# Reshaping a nanobody against a TfoX N-terminal domain protein

The surface this nanobody covered was a patch of strands and loops on a TfoX N-terminal domain-containing protein from Bacillaceae. It offered hydrophobic side chains, accessible backbone and several positive charges.

Target sequence: MEGTIERFESLRTELINHYEATKGSIFGHKGLKVQGKVFVFYNEPNIVVKLKSDDVVRALKLNGAKNFDPMGGKPMREWVEIPYGDHQQWFEYSLKGMAYVKSLLKK

Starting nanobody: QVQLQESGGGLVQAGGSLRLSCTASGRTSSINMMGWFRQAPGKEREFVATVELDVGYTDYADSVKGRFTISRDNAKNTVYLQMNSLKPEDTAVYYCAARALRDIVLRKFEIYWGQGTQVTVSS

This is the structural model for those sequences.
Amino acid sequence: MEGTIERFESLRTELINHYEATKGSIFGHKGLKVQGKVFVFYNEPNIVVKLKSDDVVRALKLNGAKNFDPMGGKPMREWVEIPYGDHQQWFEYSLKGMAYVKSLLKK
Amino acid sequence: QVQLQESGGGLVQAGGSLRLSCTASGRTSSINMMGWFRQAPGKEREFVATVELDVGYTDYADSVKGRFTISRDNAKNTVYLQMNSLKPEDTAVYYCAARALRDIVLRKFEIYWGQGTQVTVSS
């Protein structure tokens, strides 16, 4: 309705205020970082989240979800677009993405 | 408007190396990704490698992982493709591509392409 962007901004505010997220961008899109790395961004009217492989499989079962393909020709295997129709899942998947990206920064 | 100029192609023996360069000009501040695609005779153009220009995220086709490395020099608006352990199957015209924001209000992105540079790998 109003506010696919509004719902993303609400998610962003929650993750910044109550979790470790900060503002960021990637692929020319506004998003959120954890420890300097982007884990979620907004691609109107969807979010796009970086997920580990088993979470990718689960997320792709959501209606309308697909891998992000910014250049055409190779969908990005770890980046899943989750449409507004699944917006109730956005927070959960954003937390999964944040945890995954944090795990990649550890040795 | 974004213009791309590739260089560095040529003839090389199998097992050899080449480094491709692609320099962007025009509205370069609007570019958010650059990459390489290739097209062999009789085949469709295929993805090779990309780099996201703000954070540095990279991605590669499975067929080139471990052999090819994409890198960037943002000060020169240039991306490089280091191609090692070349095989005859890598023979193709290599095209530079750039993804740029064309319309900030509509959030529309476009892909711009170079003219291509020939890479030939002999056995």
């Amino acid at each position: 309705m109003e506010g696919t962007i509004e719902r993303f901004e609400s998610l962003r505010t929650e993750l910044i205020n109550h979790y470790e997220a900060t503002k960021g961008s990637i692929f020319g899109h506004k998003g959120l970082k954890v420890q300097g790395k982007v884990f979620v961004f907004y691609n109107e009217p969807n979010i796009v989240v970086k997920l580990k492989s088993d979470d990718v499989v689960r997320a792709l079962k959501l209606n309308g979800a697909k891998n992000f393909d910014p250049m055409g020709g190779k969908p990005m295997r770890e980046w899943v677009e989750i449409p507004y129709g699944d917006h109730q899942q956005w927070f959960e998947y954003s937390l999964k993405g944040m945890a995954y990206v944090k795990s990649l920064l550890k040795k | 408007q974004v213009q791309l100029q590739e260089s560095g192609g040529g003839l090389v023996q199998a097992g050899g190396s080449l480094r491709l360069s692609c320099t962007a000009s025009g509205r370069t501040s609007s570019i958010n990704m650059m990459g390489w695609f290739r097209q062999a005779p009789g085949k469709e153009r295929e993805f090779v490698a990309t780099v996201e220009l703000d954070v540095g995220y990279t991605d590669y086709a499975d067929s080139v992982k471990g052999r090819f490395t994409i890198s960037r020099d943002n000060a020169k608006n240039t991306v490089y493709l280091q191609m090692n352990s070349l095989k005859p199957e890598d023979t193709a015209v290599y095209y530079c591509a750039a993804r740029a924001l064309r319309d900030i209000v509509l959030r529309k992105f476009e892909i711009y392409w170079g003219q291509g540079t020939q890479v030939t790998v002999s056995s």

None of these binders was made or tested, and all structures and binding effects are computed predictions. Numbering runs sequentially along each chain and follows no antibody scheme.

In the starting model, the binder's M33, F37, T50, R99 and I111 gathered around target M71, while its N32, M33, E52 and Y57 lay against target F27. Binder R99 linked these two target loops through hydrogen bonds to the backbone of F27 and P70. Binder D59 and D62 formed salt bridges with target K74 and R77, respectively.

Each variant was built from and compared with the current lead, initially this starting design.

## M33V and R99I

M33V with R99I was predicted to be strongly affinity-reducing. Binder M33, in CDR1, had touched target F27, P70 and M71, beside R99 of CDR3. The variant could not be placed confidently. Valine has less reach than methionine, and isoleucine's side chain cannot hydrogen-bond, so either substitution could have been responsible.

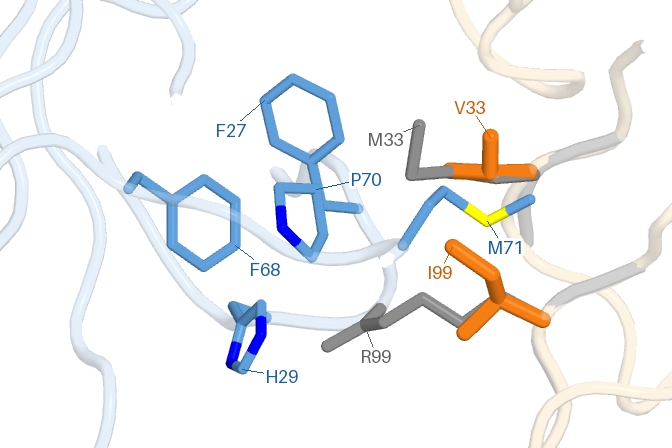
R99I and M33V overlaid on the earlier pose near target F27, P70 and M71, with old side chains gray, new ones orange and target residues blue. Here and below, any dashes link polar atoms that lie close in one sampled model; the text follows the consensus of the predictions, so the two can differ.

## D54L, R99F and F109Q

Predicted binding with D54L, R99F and F109Q worsened sharply. Binder D54 had only grazed target S25, whereas F109 had rested on target G28 and H29. No reliable arrangement emerged, perhaps because phenylalanine could not replace arginine's hydrogen bonds and glutamine offered less packing surface.

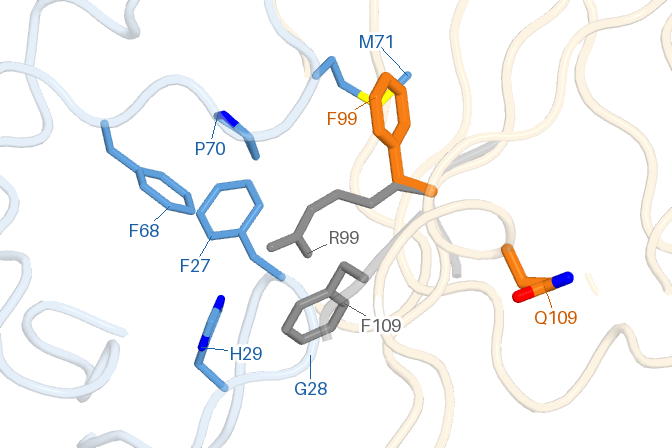
R99F and F109Q overlaid on the earlier pose near target F27, G28, H29 and P70.

## D54E, D59W and R107D

D54E, D59W and R107D probably left the binder holding about as tightly, according to the model. In CDR2, E54 reached target S25 with a hydrogen bond, and W59 traded the salt bridge to target K74 for packing on F27 and M76. In CDR3, D107 lost arginine's hydrogen bond to the target's G28 backbone. Binder Y57 also shifted from target F27 and M76 to I26. Gains and losses may have cancelled, and the substitutions were not kept.

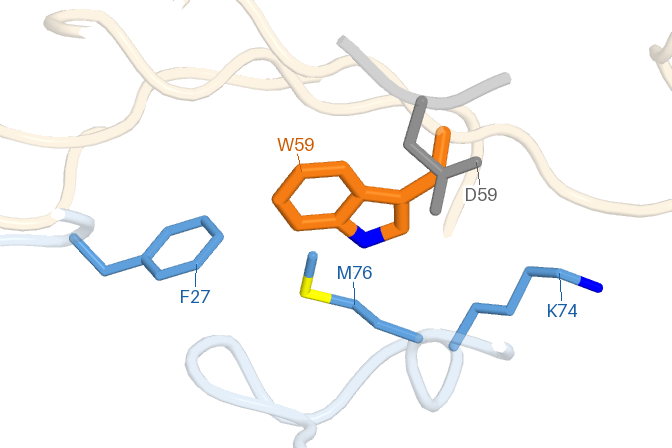
D59W with target F27, K74 and M76.

## E52R, Y57R and R99Q

The model suggested that E52R, Y57R and R99Q left affinity far lower than before. Binder E52 had hydrogen-bonded to the target's F27 backbone, and Y57 had covered target F27 and M76. The new contacts were uncertain, but adding arginines to CDR2 near a lysine-bearing surface may have compounded the loss of R99.

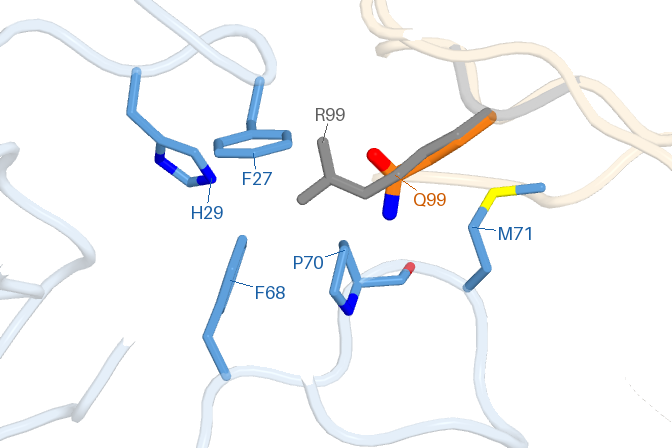
R99Q overlaid on the earlier pose near target F27, H29, P70 and M71.

## T50D

T50D alone came out as affinity-reducing in the prediction. Binder T50, in CDR2, had sat against target M71, and the variant found no dependable fit. A likely reason is the cost of pulling a charged carboxylate out of water and setting it beside a nonpolar methionine.

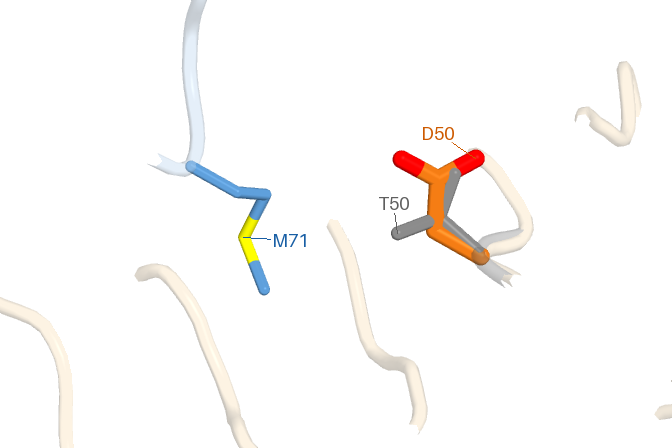
T50D overlaid on the earlier pose beside target M71.

## T50I, Y57M and F109T

Modelled binding with T50I, Y57M and F109T worsened. Isoleucine added bulk where the binder had met target M71, while the other substitutions removed aromatic rings that had touched target F27, M76, G28 and H29. With the variant's placement uncertain, crowding could not be distinguished from lost packing.

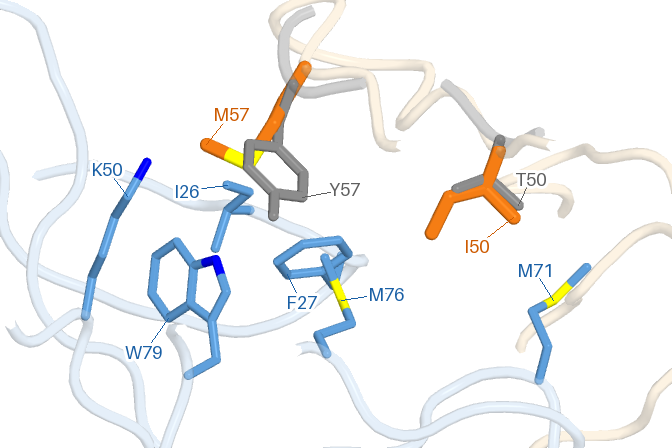
Y57M and T50I with target F27, M71, M76 and W79.

## M33A and V55D

M33A and V55D probably left the binder gripping far less tightly, by the model's estimate. Alanine removed most of a side chain that had met target F27, P70 and M71, and aspartate put a charge where valine had touched target I26. No trustworthy complex emerged to separate their effects.

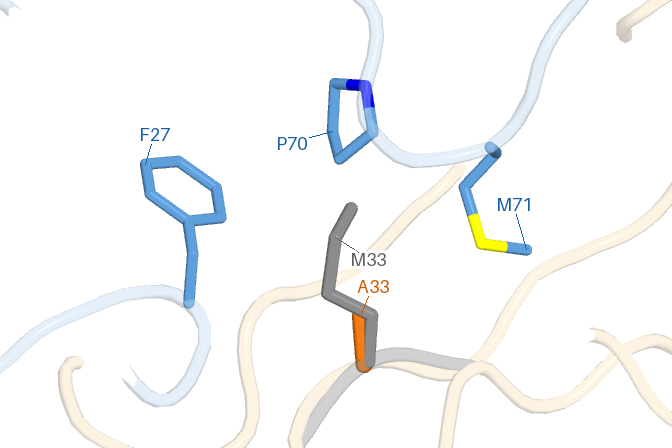
M33A overlaid on the earlier pose near target F27, P70 and M71.

## T50I, E52L and I111Y

The model put affinity with T50I, E52L and I111Y far below that of the current lead. Binder T50 and I111 had both bordered target M71, so larger replacements may have crowded it. Leucine also lacked the carboxylate with which E52 could bond to the target's F27 backbone. The new geometry remained unresolved.

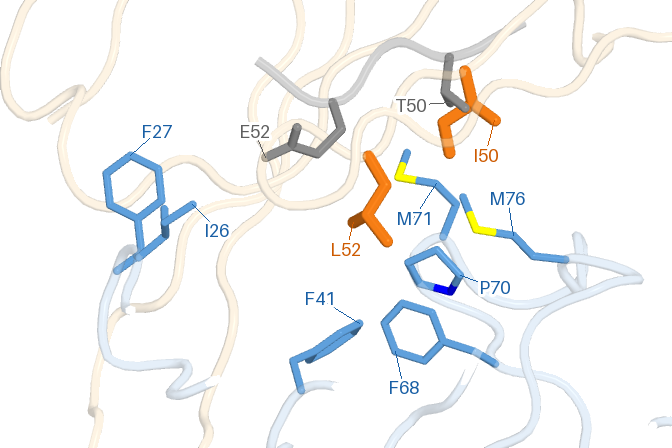
E52L and T50I with target I26, F27, P70 and M71.

## E52L and R99W

The prediction for E52L with R99W was strongly affinity-reducing. Both original residues had hydrogen-bonded to the backbone of target F27, and the variant had no convincing docking position. Extra hydrophobic surface apparently could not stand in for those polar links.

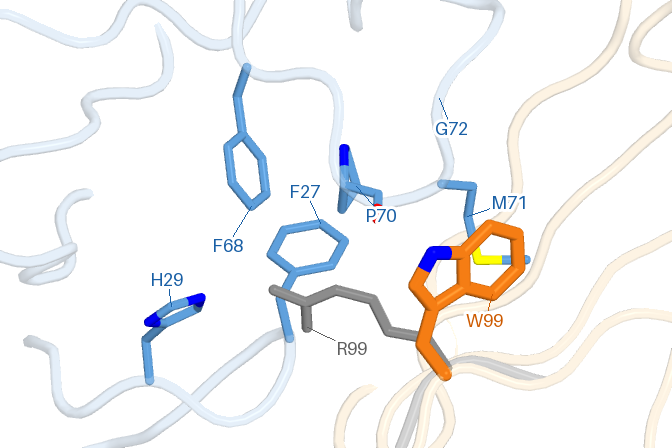
R99W overlaid on the earlier pose near target F27, H29, P70 and M71.

## A98Y

Computed binding with A98Y improved, and this variant became the current lead. Binder A98, in CDR3, had just brushed target M71. The tyrosine made no lasting target contact, and binder E52 lost its packing against target I26, so the contacts did not explain the gain.

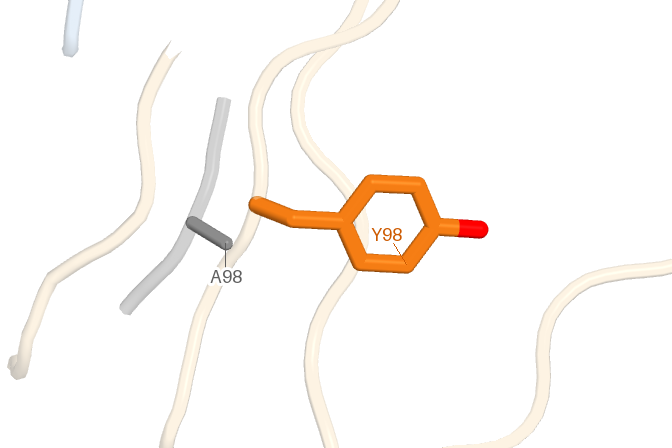
A98Y, with no target residue close enough to be drawn.

## M33A, T58K and I111T

Added to the A98Y design, M33A, T58K and I111T were expected to leave it bound far less tightly. Binder T58 had made no persistent contact, but M33 and I111 had both leaned on target M71. Shrinking them may have opened the pocket around that methionine, though the model gave no firm structure.

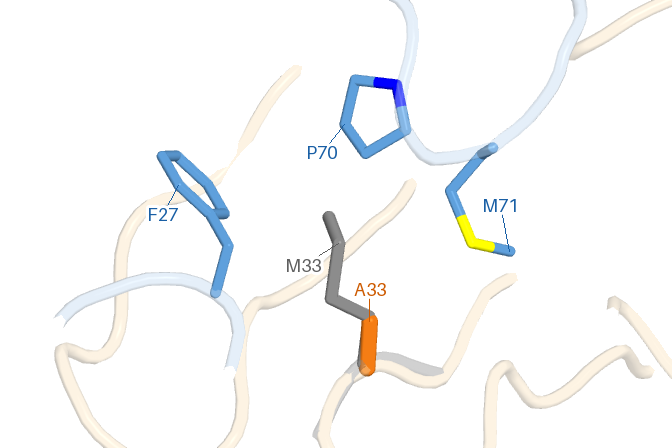
M33A superimposed on the earlier pose with target F27, P70 and M71.

## M33A and L106T

The model suggested that M33A and L106T left affinity much lower than before. Binder L106, in CDR3, had only skimmed target E44, making lost packing at position 33 the likelier cause. However, M33A was not tried alone, and this variant's contacts could not be assigned.

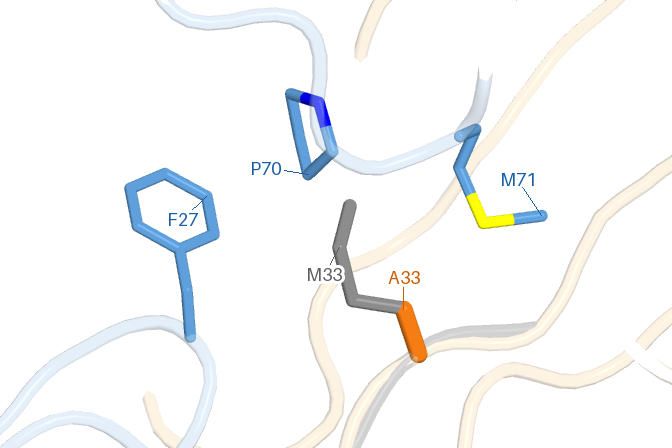
M33A set on the earlier pose beside target F27, P70 and M71.

## E52I, Y57W and R99V

E52I, Y57W and R99V were together computed to be strongly affinity-reducing. All three binder positions had contacted target F27, and the variant lacked a credible binding mode. Valine could not reproduce arginine's reach or hydrogen bonds, and the reshaped CDR2 side chains may also have fitted poorly.

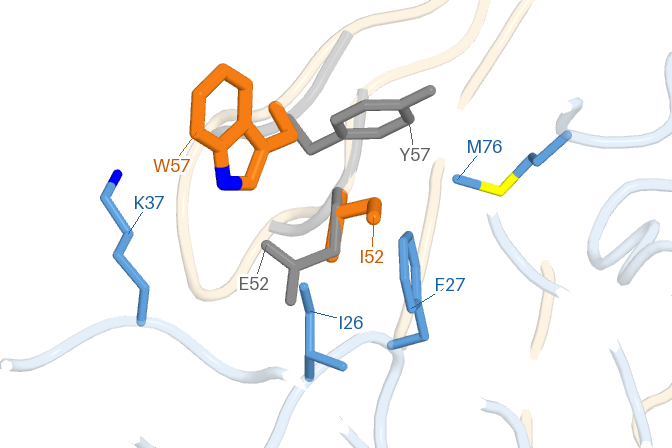
Y57W and E52I overlaid on the earlier pose near target I26, F27, K37 and M76.

## R99Y and F109M

Predicted binding with R99Y and F109M worsened greatly. These CDR3 positions had engaged the target from F27 to H29, with R99 also reaching P70 and M71. The new contacts were unclear, but tyrosine's lone hydroxyl was plausibly a poor replacement for arginine's spread of hydrogen-bond donors.

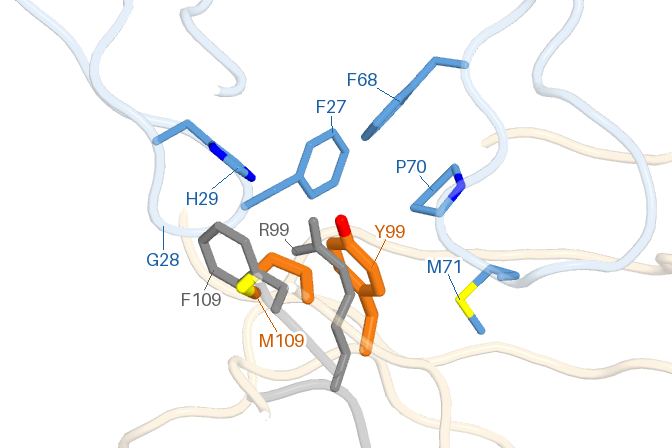
R99Y and F109M with target F27, G28, H29, P70 and M71.

## E52D and V55D

E52D and V55D probably left the binder holding far more tightly, according to the model, and both joined A98Y in the current lead. Binder E52 had been resting on target F27. The shorter D52 touched both I26 and F27 and hydrogen-bonded to the F27 backbone.

Binder V55 had by then no stable contact. D55 packed against target I26, K37 and V38, formed a salt bridge with K37, and made hydrogen bonds through its own backbone to K37 and to the backbone of V38. Elsewhere, binder Y57 gained target K50 and W79, and binder F47 gained target M71, although R99 lost its hydrogen bond to target H29.

Pairing an acid with the target's lysine plausibly helped seat CDR2, but neither substitution was isolated. Since V55D had also appeared in a much poorer variant, that earlier result may have reflected M33A or the different surroundings.

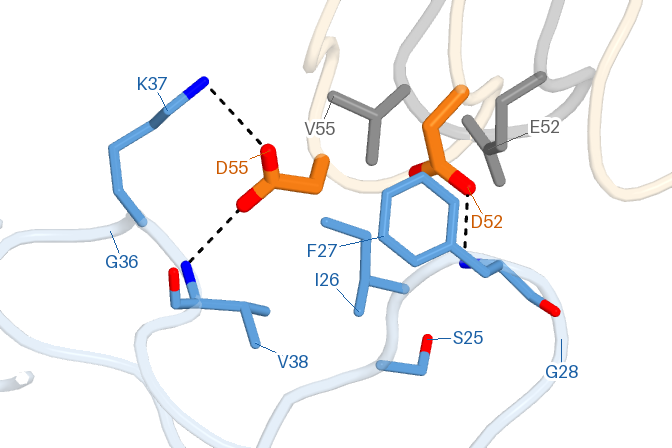
V55D and E52D with target I26, F27, K37 and V38.

## M33L, T58E and R102V

The model suggested that M33L, T58E and R102V left affinity higher than before, and all were carried forward. Binder L33 kept methionine's contacts with target F27, P70 and M71, presumably because leucine retained bulk that alanine and valine lacked. Positions 58 and 102 had no steady target contact before or after, and binder F47 lost its contact with target M71. A more negative binder may have suited this lysine- and arginine-bearing patch, but the contacts alone did not account for the gain.

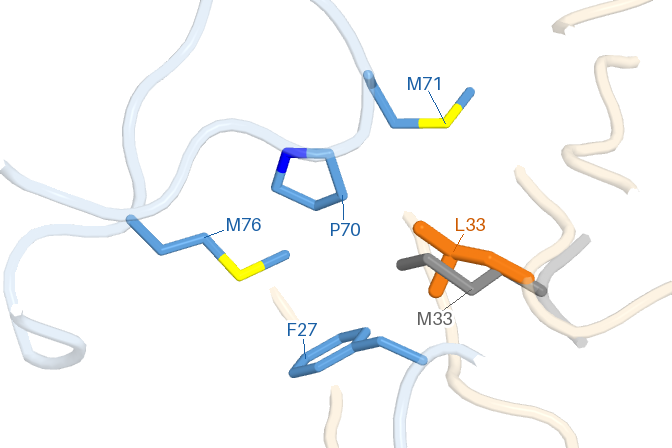
M33L with target F27, P70, M71 and M76.

## Y57E, R99Y and F109I

Y57E, R99Y and F109I were predicted to be strongly affinity-reducing. Binder Y57 had spanned target F27, K50, M76 and W79, R99 had tied the two target loops together, and F109 had covered target G28 and H29. The variant settled into no clear position, possibly because all these supports changed at once.

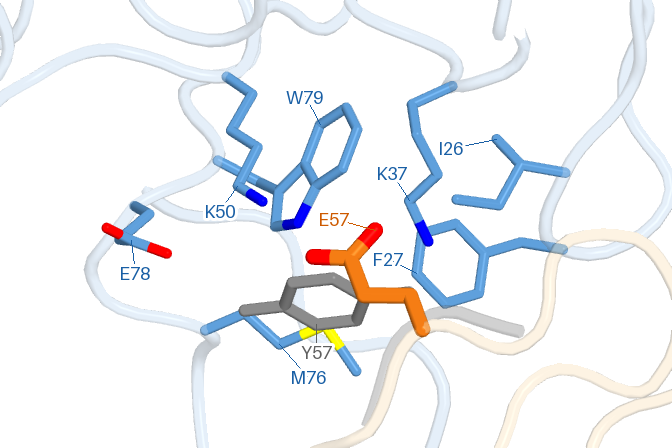
Y57E overlaid on the earlier pose near target F27, K50, M76 and W79.

## What this target wanted from a binder

The best design carried M33L, E52D, V55D, T58E, A98Y and R102V. Its interface was confidently modelled, and its predicted binding was far better than the starting nanobody's.

Final sequence: QVQLQESGGGLVQAGGSLRLSCTASGRTSSINLMGWFRQAPGKEREFVATVDLDDGYEDYADSVKGRFTISRDNAKNTVYLQMNSLKPEDTAVYYCAYRALVDIVLRKFEIYWGQGTQVTVSS

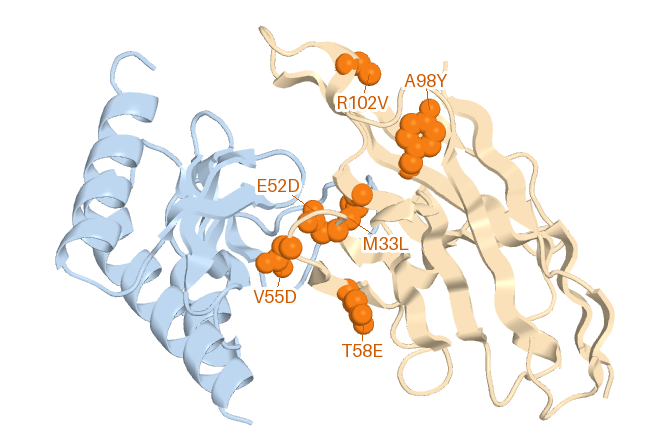
The whole final complex, with the target pale blue, the binder pale orange and side chains that differ from the start shown as orange spheres.

The predictions favored a snug, largely hydrophobic enclosure for target M71, built from binder L33, F37, T50 and I111, with leucine or methionine at position 33. They also favored arginine at binder position 99, bonding to the backbone of target F27 and P70. Every variant that replaced it fared far worse, though always alongside other substitutions.

Around that center, the preferred binder kept aromatic Y57 and F109 for packing and placed aspartates at 52 and 55, facing the target's F27 backbone and K37. Its D59 and D62 paired with target K74 and R77, although D59 was replaceable in one combination. Tyrosine at binder position 98 helped for reasons the contacts did not reveal.

The predictions disfavored aspartate at binder position 50 and, within combined changes, small residues at 33, extra bulk at 50, hydrophobic or positive residues at 52, and replacements for Y57, F109 or I111.